# Helices and Loops at the Surface of Ribosomal Protein uS5

The surface covered in bacterial uS5, a protein of the small ribosomal subunit, runs from a β-sheet across neighbouring helices to the loops beside them. Aromatic and aliphatic side chains occupy its middle, with lysines and small polar groups around the edge. A 73-residue minibinder lies against it. All structures and binding effects described here come from computation, and none from experiment.

Target sequence: MITKNSKNLKTEKELKKDKTEEGYVEIEQEQELENAITVTVNRVSKVVKGGKRLSFNALVVVGNGNGSVGAALGKANEVQDAITKATSAARKSMINFPIHNGTIPHEIEGKFGSGHVWMKPAVEGTGLISGGGMRAVLEAAGIRNILTKNLGSRNPFNSVYATLEALKKLKNKDEVMDMRK

Starting binder: NFLDKLSENNRKMFRFFLEMSLENVDDDDEELFEDIQDFLEMAKDDPDVEEMKEYVGKMKSREDVFDAVEELQ

In the starting design, binder helix 1 sets N9 and N10 beside the target loop containing G113 and S114. Its M13, F16, F17 and M20 cover a hydrophobic patch formed by target F112, F157, Y161 and L73. Helix 2 brings F39 and M42 to target L73, and D35 and D38 to the lysines of the sheet. In the following loop, D45 and D46 form hydrogen bonds with target S153, N155 and S114.

Each variant is made from the best design so far and compared with it. Residues belong to the binder unless marked as the target's.

## Helix 1 and the polar rim

N9P, in helix 1, makes the modelled interaction much stronger and is carried forward. Like asparagine, proline rests against target K111, F112 and G113 and shares a backbone hydrogen bond with that glycine. Elsewhere, D46 loses a hydrogen bond to target S114, so the contacts do not explain the gain. Proline's ring restricts the backbone and may hold this early part of the helix in a suitable shape.

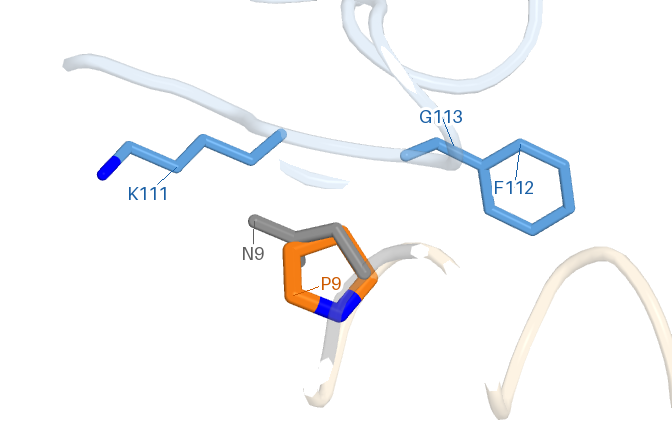
N9P beside target K111, F112 and G113, with the old side chain in gray, the new one in orange and target residues in blue. In every panel, a dashed line is a polar contact in that particular model; some don't hold up in repeat predictions, and the text doesn't count them.

Together, M13I and F16Y are expected to reduce affinity greatly, and neither is kept. The original helix 1 residues both lie against target F112 and F157, with F16 also reaching target Y161. The variant cannot be placed reliably, so its contacts are unknown. Isoleucine's branching or tyrosine's added hydroxyl may fit this aromatic patch poorly.

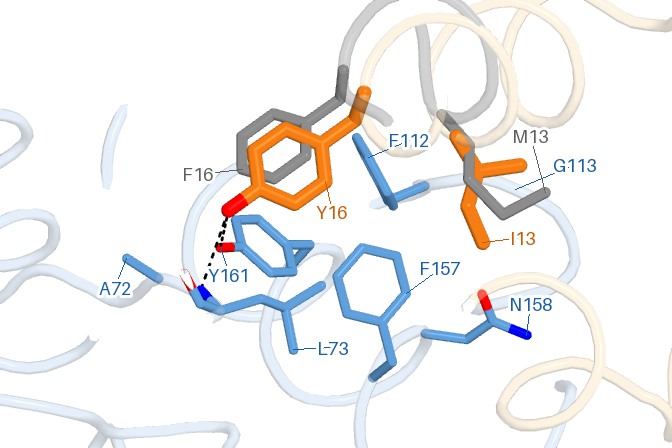
M13I and F16Y among target F112, G113, F157 and Y161.

With D38R in helix 2 and D45Y in the following loop, the modelled interaction gets far weaker, so both aspartates stay. D38 touches target V44, and D45 hydrogen-bonds to target S153 and N155. No dependable arrangement emerges for the variant. Plausibly, arginine is unwelcome near the sheet's lysines, or tyrosine is too bulky for the polar loop site.

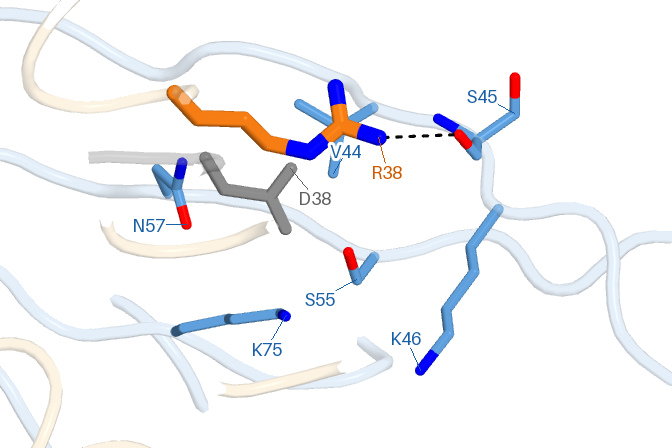
D38R near target V44, K46, N57 and K75.

A variant combining P9F and N10L in helix 1 with A43T in helix 2 is expected to reduce affinity sharply and is set aside. F9 and L10 preserve the contacts around target G113, and T43, like alanine, only grazes the target. However, K12 loses its salt bridge to target E165 and D45 its hydrogen bond to target N155, although D46 regains one to target S114. These losses, or the missing proline constraint, may be responsible.

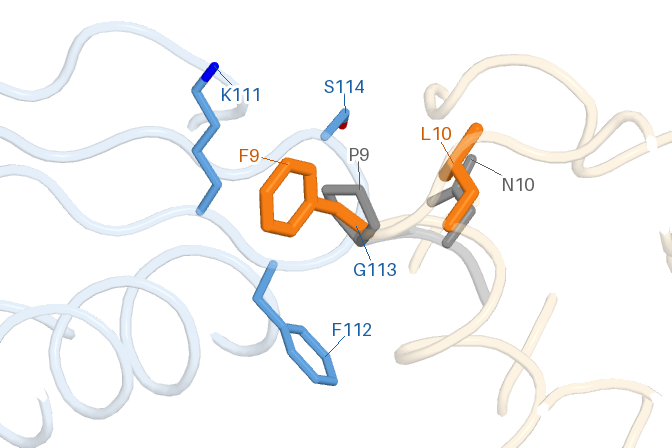
P9F and N10L beside target K111, F112, G113 and S114.

Pairing N10K with F16L strengthens the modelled interaction, and both helix 1 replacements join the best design so far. K10 lies against target G113 as asparagine does. L16 keeps target F112 and Y161 but gives up the phenyl ring's contact with target F157. A smaller aliphatic group may settle more easily among these rings, though its effect cannot be separated from the lysine's.

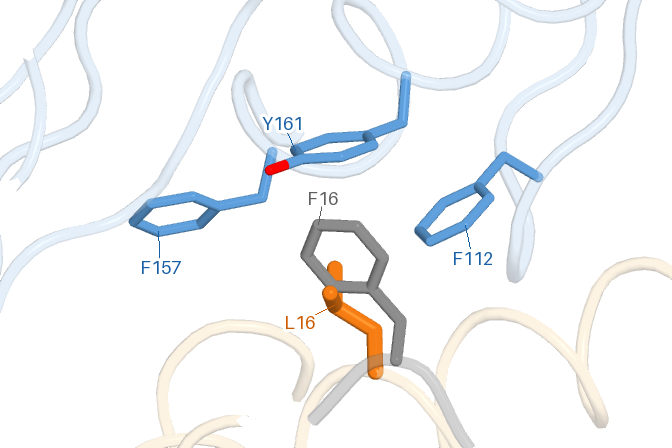
F16L among target F112, F157 and Y161.

## The serine loop and the sheet

D46Y, in the loop after helix 2, is expected to reduce affinity severely and is rejected. The aspartate nestles against target S114 and hydrogen-bonds to it, whereas the tyrosine variant has no trustworthy bound structure. This suggests that the site suits a compact hydrogen-bond acceptor better than a large ring.

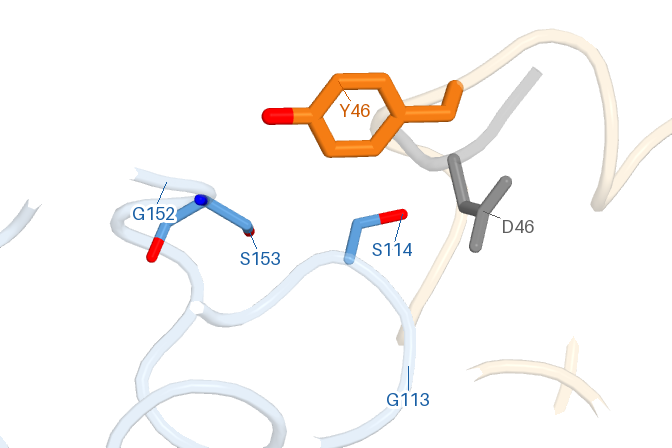
D46Y near target G113, S114, G152 and S153.

When K10L in helix 1 accompanies D38Q in helix 2, the modelled interaction gets much weaker, and the pair is dropped. L10 still touches target G113, and Q38 still touches target V44, but the aspartate's salt bridge with target K75 becomes a hydrogen bond from a neutral amide. Lost charge pairing is a reasonable explanation, although removing K10 may also matter.

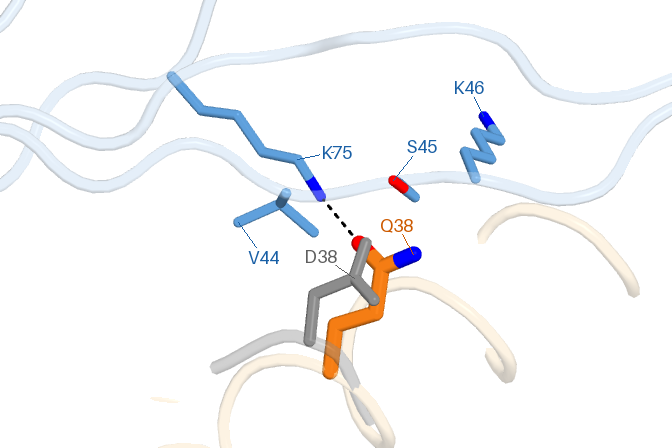
D38Q beside target V44, K46 and K75.

The helix 2 replacements D35Q, D38L and M42Y weaken the modelled interaction greatly and are not retained. Both aspartates' salt bridges to target K75 disappear. Y42 leaves target L73 and hydrogen-bonds to target N42, while Q35 bonds to target N57. These additions, and a new salt bridge from E31 to target K75, apparently cannot make up for the original charge pairing and hydrophobic fit.

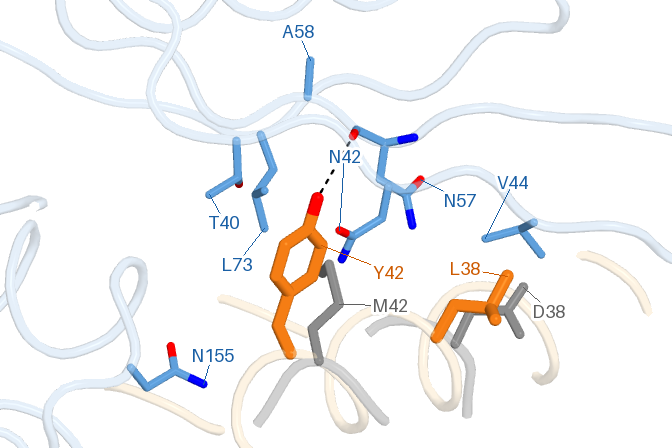
M42Y and D38L with target N42, V44, N57, L73 and N155.

On its own, K10Q is expected to reduce affinity, so lysine remains at this helix 1 position. K10 lies against target G113, which glutamine scarcely reaches. Lysine's longer chain may cover the loop better, and its charge could contribute, though no salt bridge is seen.

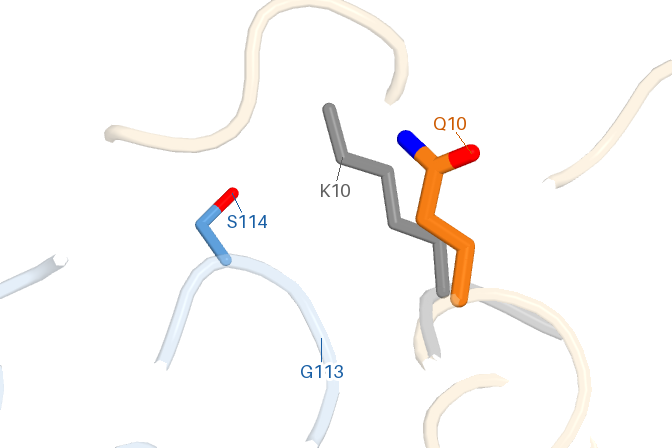
K10Q beside target G113 and S114.

## The glycine contact and the hydrophobic patch

Combining P9Q, K12A and L16F in helix 1 makes the modelled interaction far weaker, and none is adopted. Q9 keeps the backbone hydrogen bond to target G113 but no longer fits closely against it. A12 still touches target F112 but cannot form lysine's salt bridge with target E165. F16 regains target F157 while M42 loses it, hinting that the larger ring affects how helix 2 sits.

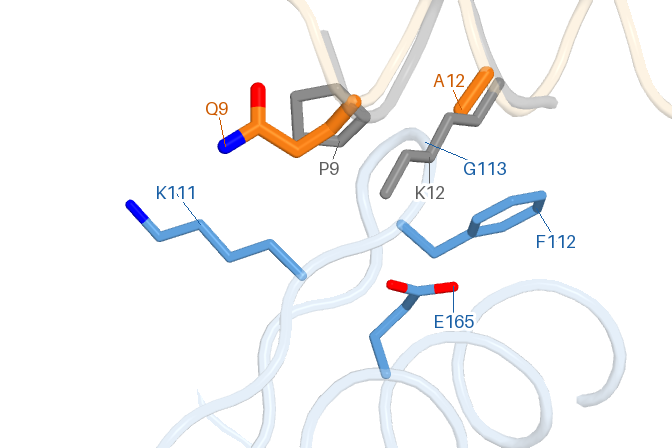
P9Q and K12A with target K111, F112, G113 and E165.

P9Q, this time with M42Q and A43T in helix 2, is expected to reduce affinity greatly, leaving the best design so far unchanged. Besides removing the proline at target G113, it puts a polar amide where methionine covers target N57, L73 and F157. A43 has only marginal contact to lose. The variant's placement is too uncertain to show which change matters most.

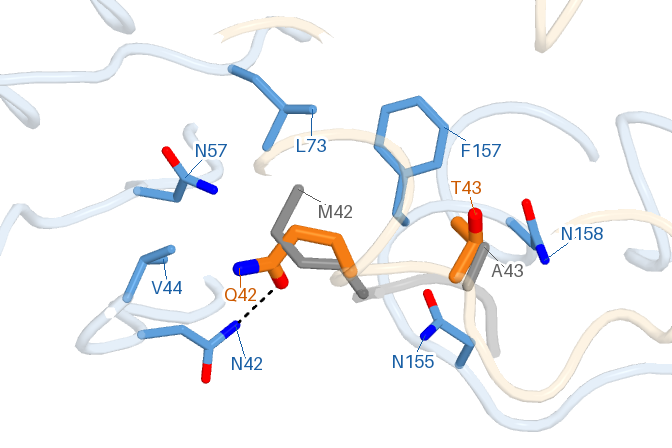
M42Q and A43T near target N57, L73, N155, F157 and N158.

With P9E and F39N, the modelled interaction gets weaker, and both are discarded. E9 retains the backbone hydrogen bond but loses proline's close fit to target G113. In helix 2, N39 exchanges phenylalanine's contacts with target N57 and L73 for a hydrogen bond to target K75, probably leaving that leucine less well covered.

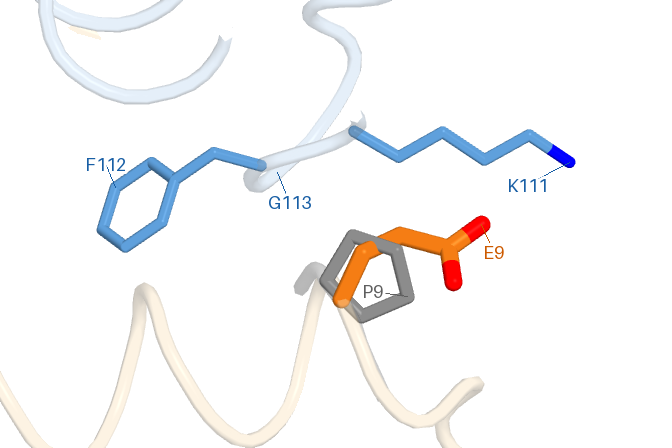
P9E beside target K111, F112 and G113.

The combination of P9S, M20Q and F39R is expected to reduce affinity by a wide margin and goes no further. Serine adds a hydrogen bond to the backbone of target G113 but sits less snugly there than proline. M20 and F39 cover target L73 from separate helices, whereas Q20 and R39 merely brush it. Uncovering this leucine may compound the loss of proline.

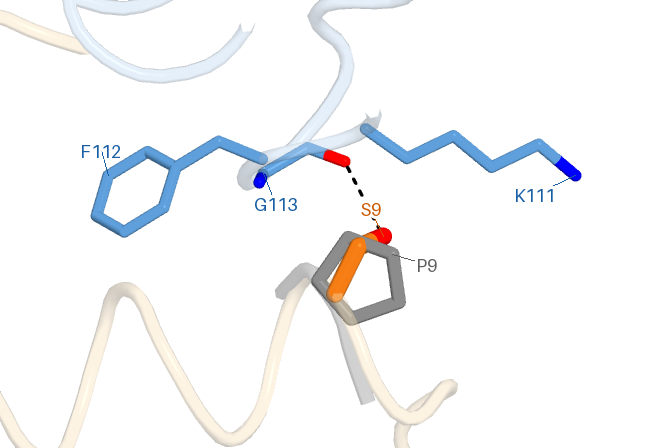
P9S beside target K111, F112 and G113.

## Around target F157 and L73

The loop replacement D45T leaves the modelled interaction much weaker, so aspartate is retained. D45 hydrogen-bonds to target S153, while threonine makes only glancing contact with target S153 and N155. D46 gains a bond to the backbone of target S114, evidently without compensating. The site appears to depend on the carboxylate's reach or charge.

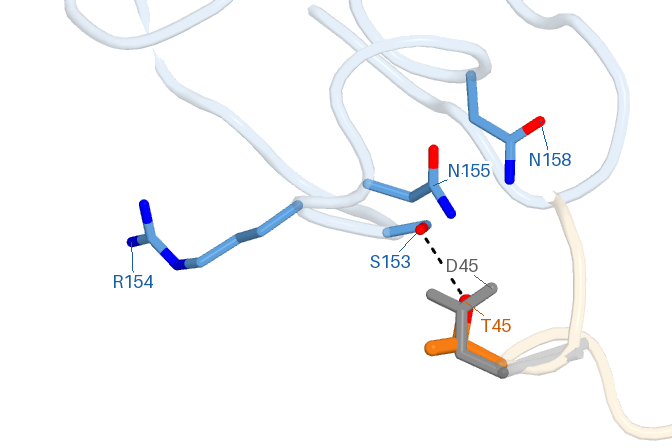
D45T near target S153, R154, N155 and N158.

K12R and F17R, both in helix 1, are expected to reduce affinity substantially and are left behind. R12 preserves the salt bridge with target E165 and adds a hydrogen bond to the backbone of target K111. F17 only skims target L73 at this stage, and R17 lies loosely near target L73, F157 and N158. An unpaired charge beside hydrophobic groups may be costly, though the pair does not isolate that effect.

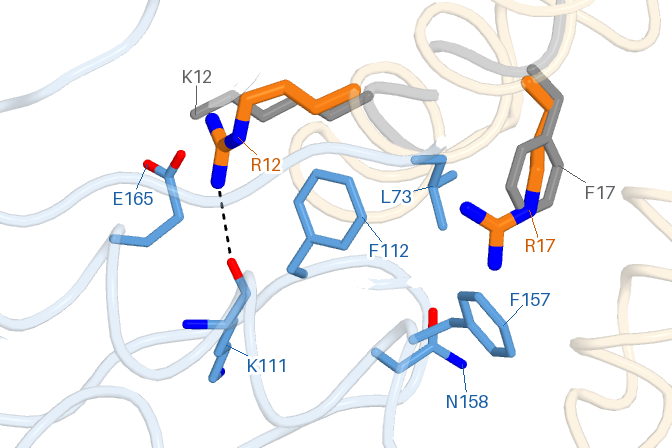
K12R and F17R with target L73, K111, F112, F157 and E165.

With F17L and M20Q in the same helix, the modelled interaction gets stronger, and both are carried forward. L17 settles against target F157, and Q20 maintains methionine's contact with target L73. D38 gains a salt bridge to target K46 and D45 a hydrogen bond to target N155, while M42 loses its backbone bond to that asparagine. Glutamine may be acceptable here because F39, absent from the earlier M20Q variant, remains to cover target L73.

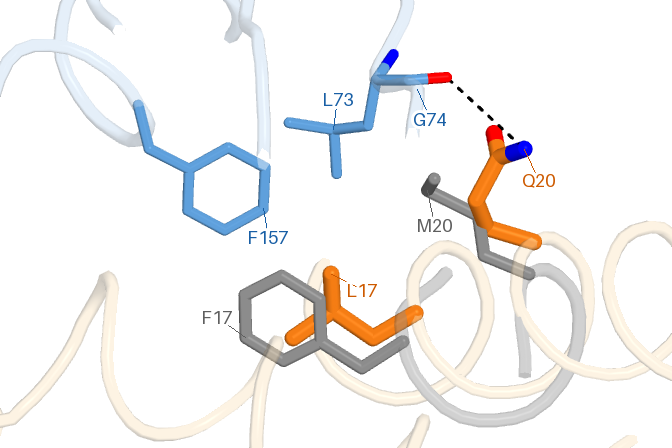
F17L and M20Q beside target L73, G74 and F157.

M42Q alone is expected to reduce affinity, and helix 2 keeps its methionine. Glutamine hydrogen-bonds to target N42 and, through its backbone, to target N155, but gives up methionine's contacts with target L73 and F157. Covering these nonpolar groups seems worth more than the added polar bonds.

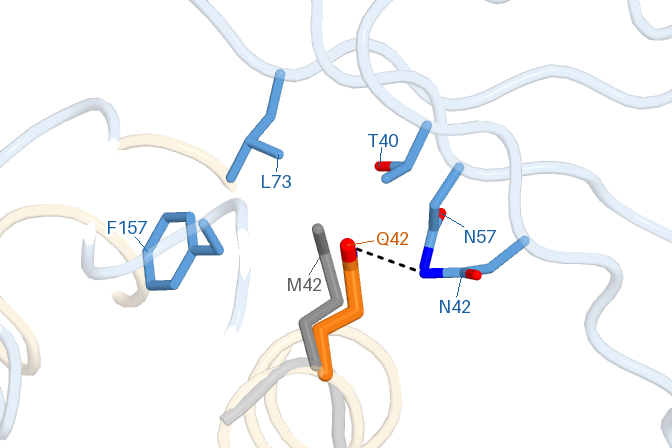
M42Q among target N42, N57, L73 and F157.

Taken together, L16V, D26E and D35T are expected to enhance affinity, and all are kept. In helix 1, V16 holds target F112 and Y161 but releases target F157, which L16 touches in the best design so far. In helix 2, T35 replaces the salt bridge to target K75 with a hydrogen bond. Loop position 26 has no lasting target contact with either side chain. Q20 now reaches target A72, and N24 bonds to the backbone of target L73. The smaller valine may let helix 1 settle closer, but no single replacement can be credited.

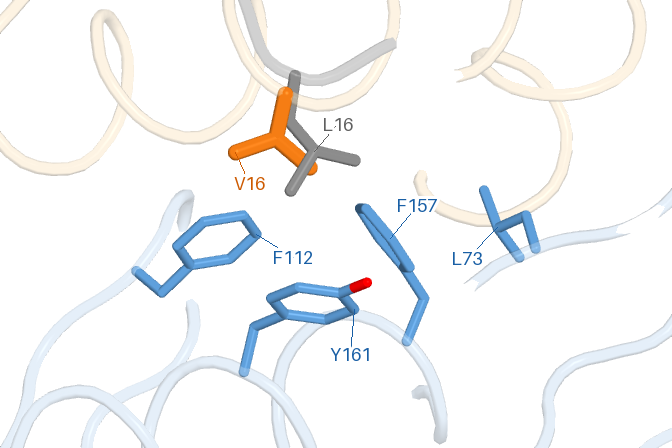
L16V with target L73, F112, F157 and Y161.

## The whole interface

The best design overall carries N9P, N10K, F16V, F17L, M20Q, D26E and D35T, and its modelled interaction is far stronger than that of the starting binder.

Final binder: NFLDKLSEPKRKMFRVLLEQSLENVEDDDEELFETIQDFLEMAKDDPDVEEMKEYVGKMKSREDVFDAVEELQ

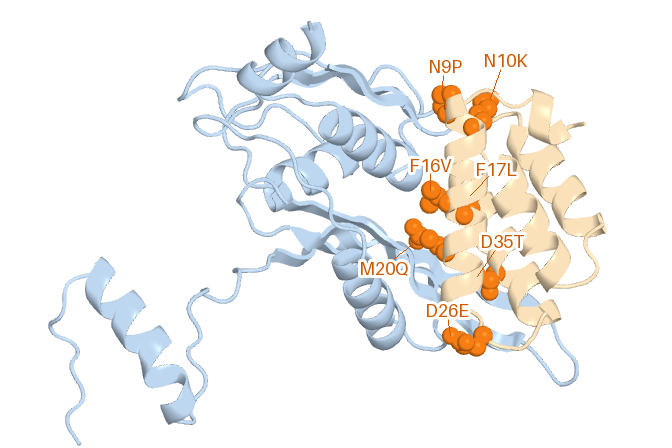
The final complex, with the target in pale blue, the binder in pale orange and side chains that differ from the start as orange spheres.

Beside target G113, the predictions favor proline at binder position 9 and lysine at 10, each supported by a single replacement. Across target F112, F157, Y161 and L73, they favor hydrophobic cover from M13, F39 and M42, with modest aliphatic side chains at 16 and 17. Of these, only position 42 is tested alone.

At the rim, they favor aspartates at 45 and 46 for the target's serine-containing loops. Combined replacements also point to a positive residue at 12 facing target E165 and an acidic one at 38 facing target K75, while neutral polar groups can serve at 20 and 35.

The predictions argue against bulky rings in the loop after helix 2, arginine beside the hydrophobic patch, removal of both acidic groups at 35 and 38, and trading nonpolar contact at 39 or 42 for extra hydrogen bonds.